Minibinder variants against a DUF1318 domain-containing protein

The target was a DUF1318 domain-containing protein from Sphingomonadales.

Target sequence, possibly one domain of the protein: MIRFIKKSCFQSLSRTAFALGLTLATAAGAQGGDDILQSGLANGVIGEKIDGYMGFAKSPSSSIKASVDALNIKRRAAYTAEAAKRGVTVEEWAVAVGCKTLASRVQDGQFYALADGKWQKKSGPIALPSTCG

Starting minibinder, 77 residues: NNNGEMSEEDQAYFGMEAKMEMNDWAENLRTAPETLSESDLRAMLARIEMLMGAFPDDEELQQVFKDVAAMVEKELQ

In silico complex, binder last:
Amino acid sequence: MIRFIKKSCFQSLSRTAFALGLTLATAAGAQGGDDILQSGLANGVIGEKIDGYMGFAKSPSSSIKASVDALNIKRRAAYTAEAAKRGVTVEEWAVAVGCKTLASRVQDGQFYALADGKWQKKSGPIALPSTCG
Amino acid sequence: NNNGEMSEEDQAYFGMEAKMEMNDWAENLRTAPETLSESDLRAMLARIEMLMGAFPDDEELQQVFKDVAAMVEKELQ
Repeated sequence: MIRFIKKSCFQSLSRTAFALGLTLATAAGAQGGDDILQSGLANGVIGEKIDGYMGFAKSPSSSIKASVDALNIKRRAAYTAEAAKRGVTVEEWAVAVGCKTLASRVQDGQFYALADGKWQKKSGPIALPSTCG
Repeated sequence: NNNGEMSEEDQAYFGMEAKMEMNDWAENLRTAPETLSESDLRAMLARIEMLMGAFPDDEELQQVFKDVAAMVEKELQ
């Protein structure tokens, strides 16, 4: 049985595809929504929250709002399915994902929010709460 | 998970992300395949092959990868 659990193999796959996040996946198939989300991230209008969902650091345009709402609907569906398999609540799994997202996918210069809801601009590693494991 | 190996939780996390990516690709292939160039389709197959290698023991995810690969190959014909 081939084991692809080596850190470097998975990290390369994760970094090339998922360092650009779900936006790379949608960019390969549908460019419009991905470009809008990337613009909102770059301009500090939207950012990742520790609860697992994208949020609004500033008032968004209607197109940015629509793209974020669509992303969050897809995320909620994915979180619901995985939470059921794991025997946890959707909220618990969404926070586990949010912890991972803030640790690995938020880039310097982008905004994020911890549980207090305060938007912060990333500069170096995010100081995650101990509950992130 | 001790020597930089993925934990079961990390496998679930990254597998979930891969599944979301495949679902989005399947939706685009169903609704607007004409927006995808031949180079886009070949890049999608290369990505799927990499993902299949990354999750060799996840039978559900392997089936998802196979289904989307078949959709991509149909568009290349």

All structures and binding outcomes below were computed predictions, and none was measured experimentally.

Round 1 made the mutation Ala54Gly in the binder's second helix. Predicted binding was essentially unchanged, and the starting design remained the current lead. Neither alanine nor glycine kept up a contact with the target, so there was probably little to lose at the interface. The binder shifted, and its Ala12 came to rest against target Glu82.

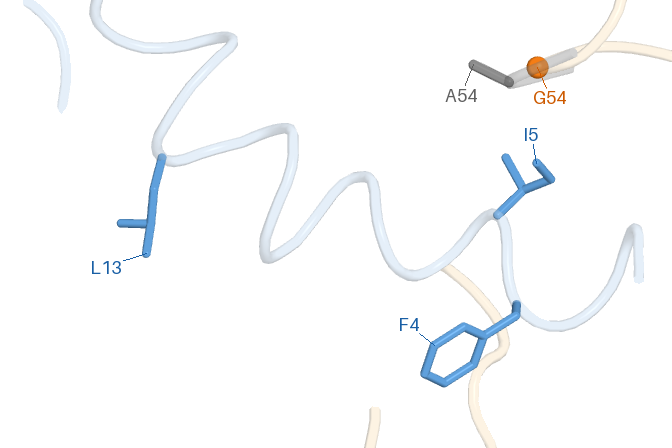
Ala54Gly, with the old side chain in gray, the new one in orange, and target Phe4, Ile5 and Leu13 in blue. Dashes in these pictures mark polar contacts in a single prediction; the text goes by what most predictions agree on, which may be fewer bonds.

Round 2 tried Met20Glu in the binder's first helix, and predicted binding was reduced. Methionine had lain against target Arg75 and Ala78, whereas the variant could not be placed on the target with confidence. Although glutamate might in principle pair with arginine, the result suggested that this site preferred nonpolar contact with the alanine and the arginine's hydrocarbon stem.

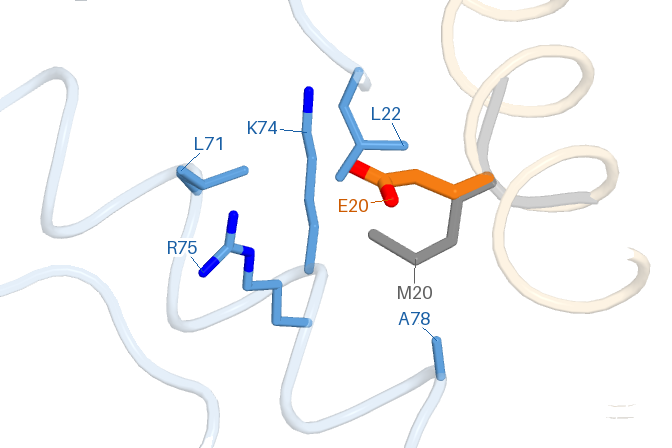
Met20Glu, superimposed on the earlier design's pose, with target Lys74, Arg75 and Ala78.

Round 3 tested Met20Leu at the same position. This variant was also less likely to bind, by the model, and had no reliable bound arrangement. Hydrophobicity alone thus seemed insufficient. Leucine is shorter and branched, and may have fitted between target Arg75 and Ala78 less readily than flexible methionine, which was retained.

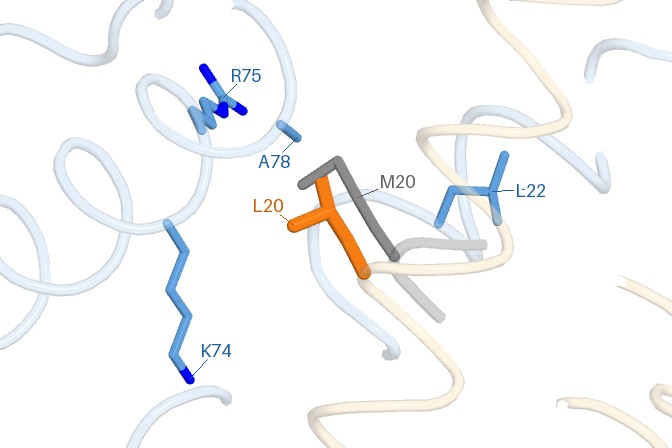
Met20Leu beside target Leu22, Lys74, Arg75 and Ala78.

Round 4 introduced Met6Glu/Tyr13Glu, which reduced predicted binding. In the binder, loop residue Met6 had made no lasting target contact, while Tyr13 on the first helix had rested against target Val97 and Lys100. The variant's placement was uncertain. Losing the ring was a plausible cause, but its effect could not be separated from that of the loop mutation.

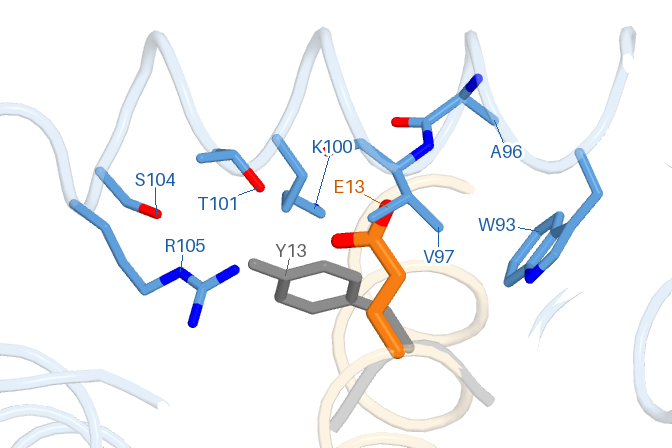
Tyr13Glu, overlaid on the earlier design's pose, with target residues including Val97 and Lys100.

In round 5, Glu5Asp left predicted binding about the same. The mutation shortened a binder loop side chain while keeping its negative charge. The binder moved somewhat, but neither residue engaged the target consistently, and the starting design stayed the current lead.

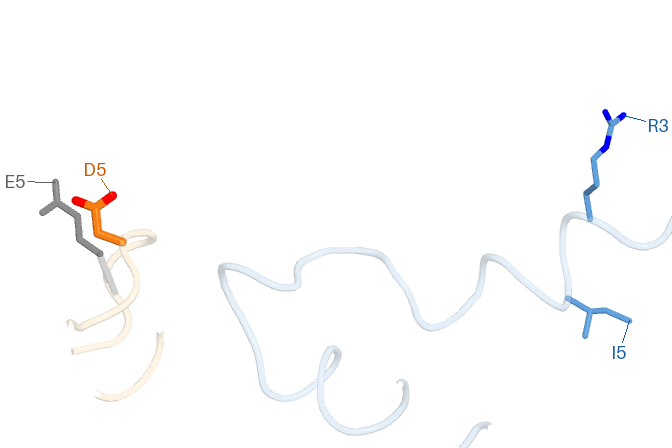
Glu5Asp with target Arg3 and Ile5.

Round 6 combined Tyr13Glu/Met50Trp, with no appreciable change in predicted binding. The binder docked differently. Its Glu13 formed a salt bridge with target Lys100 in place of the tyrosine's packing. On its second helix, where Met50 had lacked a steady partner, Trp50 lay against target Val88, Glu92 and Ala96 and hydrogen-bonded to Glu92. These contacts may have offset the missing tyrosine, although neither mutation was tested alone. The pair was not kept.

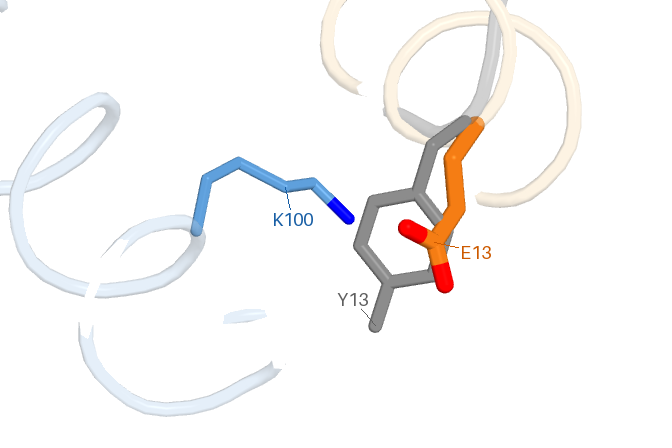
Tyr13Glu and target Lys100, with the old binder superimposed on the new pose.

Round 7 placed Phe14Pro in the first helix and made the binder less likely to bind, by the model. Phe14 had held no regular target contact, yet the variant yielded no dependable complex. Proline lacks the backbone hydrogen-bond donor that a helix uses, so it probably disturbed the segment carrying most of the binder's interface residues.

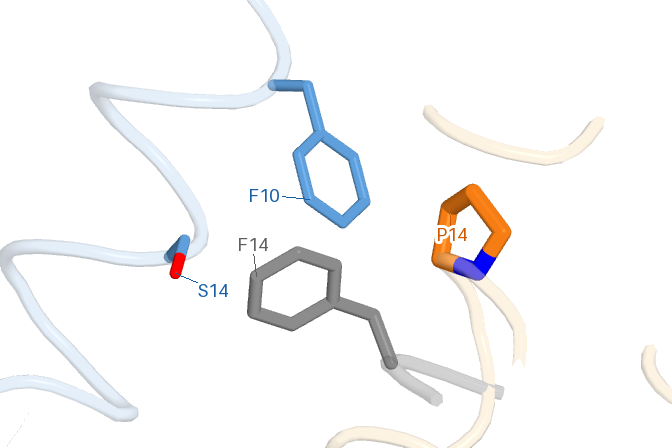
Phe14Pro, overlaid on the earlier design's pose, with target Phe10 and Ser14.

Round 8 tested Met16Phe, also in the first helix. Predicted binding stayed about level, and the mutation was not carried forward. Phenylalanine kept methionine's contacts with target Ala78, Tyr79, Trp93 and Val97 and added Glu82. As the binder shifted, its Lys19 and Glu27 gained salt bridges to target Glu82 and Lys74, respectively, while its Ala12 lost contact with target Trp93. This largely hydrophobic patch appeared to accept either side chain.

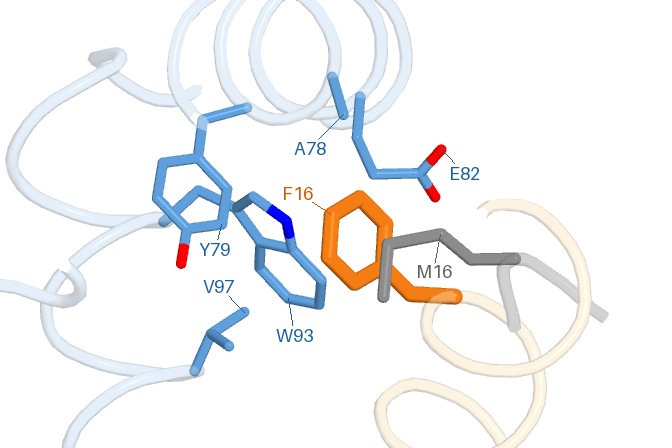
Met16Phe among target Ala78, Tyr79, Glu82, Trp93 and Val97.

With Tyr13Ser in round 9, predicted binding was reduced. No trustworthy bound position emerged for the variant. Serine kept a hydroxyl but lacked the ring that had covered target Val97 and Lys100, suggesting that the tyrosine's reach and packing surface mattered.

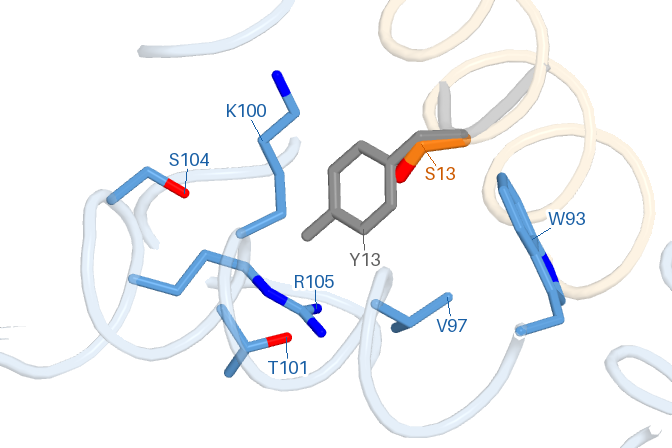
Tyr13Ser, set onto the earlier design's pose, with target residues including Val97, Lys100 and Thr101.

Round 10 made Asp10Glu/Glu21Ile in the first helix. The model rated the variant less likely to bind, leaving the starting design as the current lead. Binder Asp10 had formed a salt bridge with target Lys100, and binder Glu21 had touched target Ala25. The new complex was too uncertain to show whether the longer acid, the branched isoleucine or both were responsible.

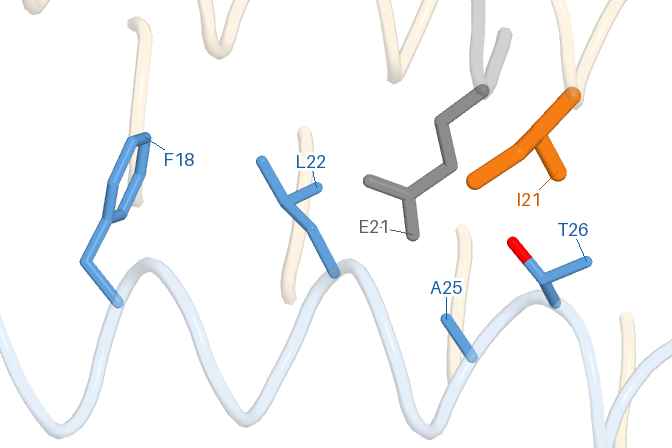
Glu21Ile with target Phe18, Leu22, Ala25 and Thr26.

Round 11 tried Glu17Phe in the first helix. Predicted binding was greatly improved, and the variant became the current lead. Glutamate had formed a salt bridge with target Arg105, whereas phenylalanine packed against target Val97. The binder resettled, bringing its Tyr13 against Arg105. An exposed salt bridge often gains little over hydration of its two charges, so extending the nonpolar cluster around Val97 was probably the more favorable use of this position.

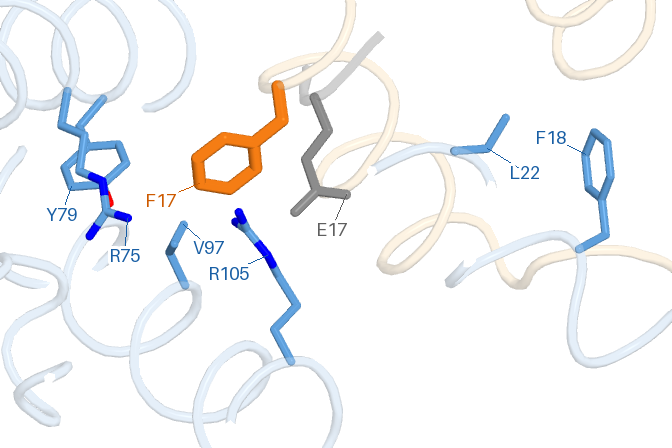
Glu17Phe with surrounding target residues, including Tyr79, Val97 and Arg105.

Round 12 added Ala54Glu to the new lead, and predicted binding was reduced. Neither residue at this second-helix position had a persistent target contact. The binder shifted and lost a salt bridge between its Glu8 and target Arg86, but the contacts at the mutated site did not explain the outcome. Alanine was retained.

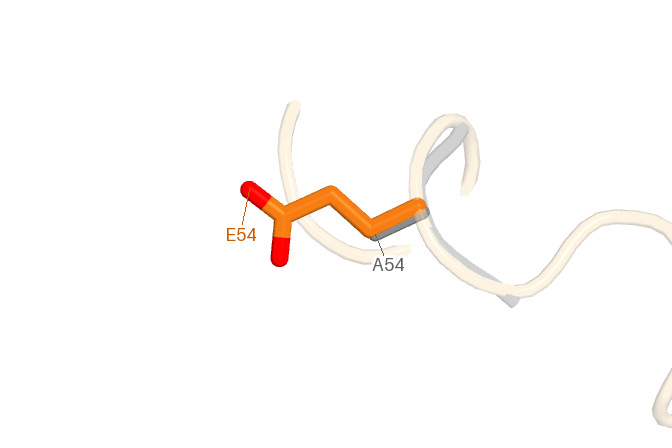
Ala54Glu, with the old binder overlaid on the new pose and no target residue near enough to draw.

In round 13, Ala12Glu made the design far less likely to bind, by the model. The small first-helix alanine had sat against target Trp93, and glutamate instead paired with target Arg86. Salt bridges from binder Glu8 to target Arg86 and from binder Glu60 to target Lys85 disappeared, although binder Met16 gained contact with target Glu82. A larger, charged side chain apparently suited the spot beside the tryptophan poorly, even with a salt bridge of its own.

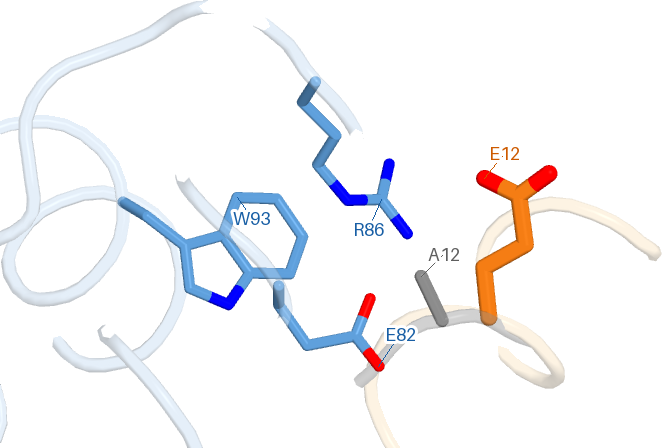
Ala12Glu beside target Glu82, Arg86 and Trp93.

Round 14 tested Phe14Trp. It improved predicted binding and joined Glu17Phe in the current lead. Where phenylalanine had found no steady partner, tryptophan reached target Ser104 and Arg105. Binder Tyr13 also gained a hydrogen bond to the backbone of target Thr101 as the pose adjusted. The larger indole probably spanned a gap, offering a flat face suited to arginine.

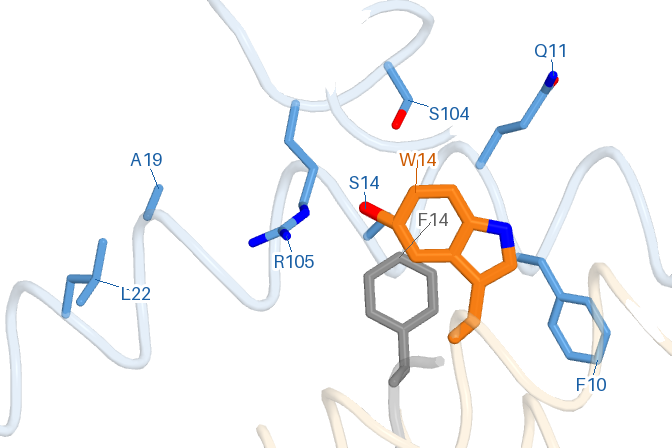
Phe14Trp with target residues including Leu22, Ser104 and Arg105.

Round 15 applied Tyr13Ser to this lead, and predicted binding was sharply reduced. Tyrosine had contacted target Val97, Lys100, Thr101 and Arg105, with hydrogen bonds to the side chain and backbone of Thr101. Serine kept only the Val97 contact, and binder Trp14 lost its contact with target Ser104. Together with round 9, this pointed to Tyr13 as an anchor in this pose, and it stayed.

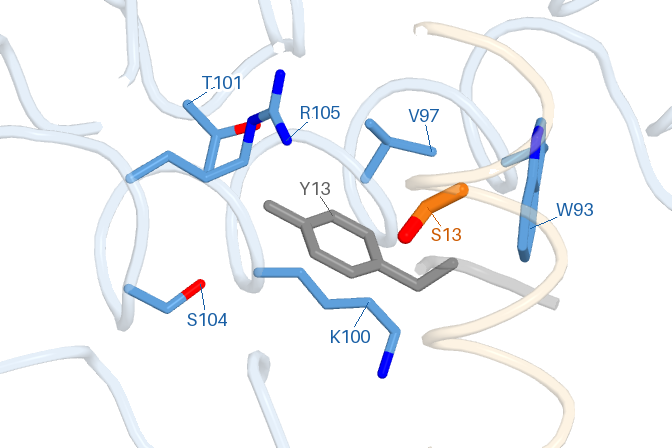
Tyr13Ser among target Val97, Lys100, Thr101, Ser104 and Arg105.

Round 16 made Arg47Met in the second helix, leaving predicted binding effectively unchanged. Arginine had only grazed target Phe18 and Gly21, and methionine just brushed target Thr23. With a shift in pose, binder Glu21 gained contact with target Leu24. Position 47 seemed too peripheral for this swap to matter, and the current lead was kept.

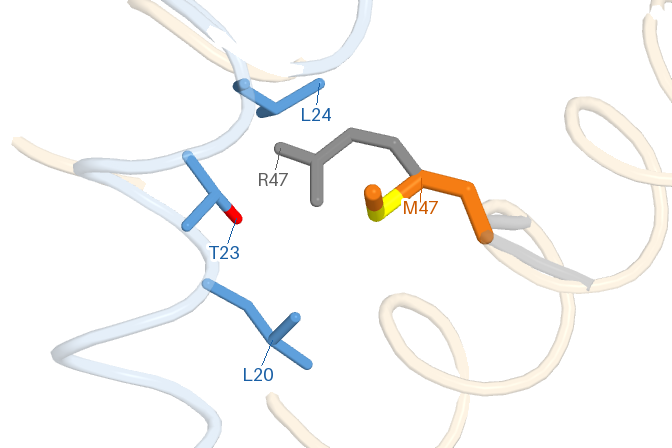
Arg47Met with target Leu20, Thr23 and Leu24, the old binder superimposed on the new pose.

Round 17 combined Glu9Phe/Ala43Leu. The variant was more likely to bind, by the model, and became the current lead. On the binder's first helix, Glu9 had formed salt bridges with target Arg86 and Lys100 while lying against Trp93 and Lys100. Phe9 kept that packing and added target Ala96. On the second helix, Leu43 lightly touched target Ala28, where alanine had made no consistent contact. Binder Met16 gained contact with target Glu82, while binder Glu8 lost its bridge to target Arg86 and binder Tyr13 its hydrogen bond to the target Thr101 backbone. Added nonpolar contact may have outweighed the polar losses, but neither mutation could be credited alone.

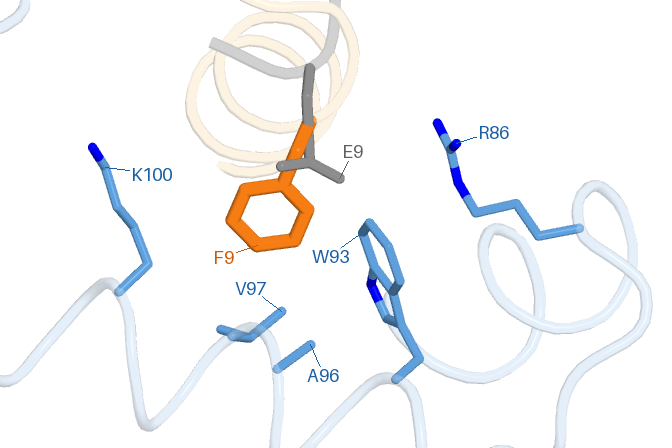
Glu9Phe with target Arg86, Trp93, Ala96, Val97 and Lys100.

Round 18 introduced Trp14Tyr/Leu43Lys. Predicted binding was about the same, so the current lead stood. Binder Trp14 had contacted target Leu20, Leu22, Ser104 and Arg105, whereas Tyr14 lay against target Lys100. Binder Lys43 made no lasting contact. Elsewhere, binder Met16 gained contact with target Trp93, and binder Lys19 approached the like-charged target Lys85. The rearranged packing may have balanced the losses, though the separate effects remained unresolved.

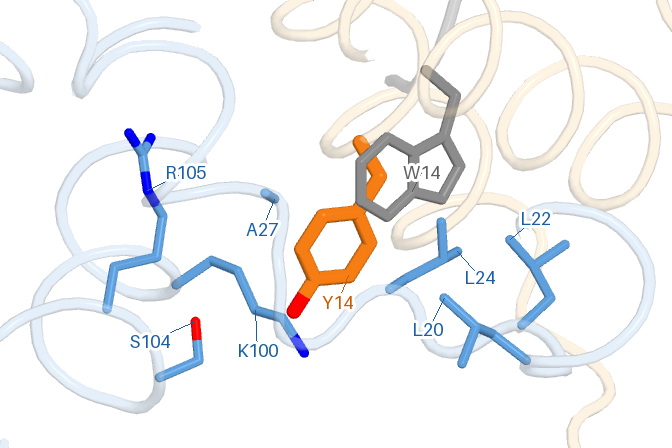
Trp14Tyr with target residues including Leu20, Leu22, Lys100, Ser104 and Arg105.

The best design overall came from round 17 and carried Glu9Phe/Phe14Trp/Glu17Phe/Ala43Leu. Its predicted binding was greatly improved over the start, and its interface was modelled with confidence.

Final sequence: NNNGEMSEFDQAYWGMFAKMEMNDWAENLRTAPETLSESDLRLMLARIEMLMGAFPDDEELQQVFKDVAAMVEKELQ

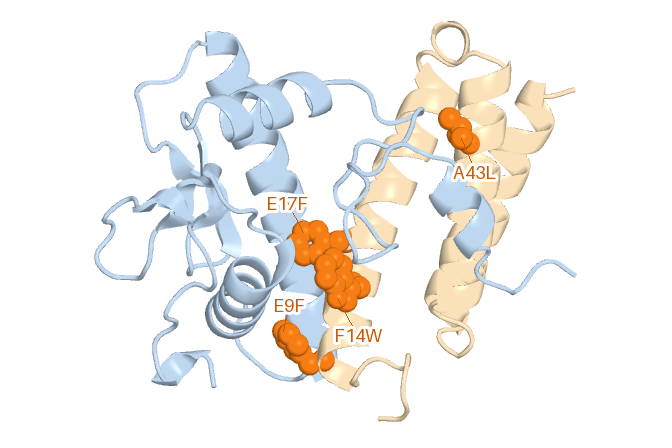
The whole final complex, with the target in pale blue, the binder in pale orange and side chains that differ from the start as orange spheres.

The predictions favored a binder whose first helix laid an aromatic, nonpolar face against the target's helices. Binder Phe17 against target Val97 and Arg105 gave the clearest gain. Binder Tyr13 covered target Val97, Lys100, Thr101 and Arg105, and binder Trp14 reached target Ser104, Arg105 and nearby loop leucines. Binder Phe9 fitted against target Trp93, Ala96 and Lys100, though it was tested only alongside Leu43. Position 12 favored small alanine beside target Trp93, position 16 accepted methionine or phenylalanine, and position 20 preferred methionine to leucine or glutamate. Around this core, binder Asp10, Asp24 and Glu60 paired with target Lys100, Lys74 and Lys85, respectively.

The predictions argued against serine at binder position 13, proline at 14, and glutamate at 12, 20 or, for unclear reasons, 54. Despite the target's many lysines and arginines, they favored well-fitted hydrophobic side chains at the center of the interface, with acidic partners kept to its edges.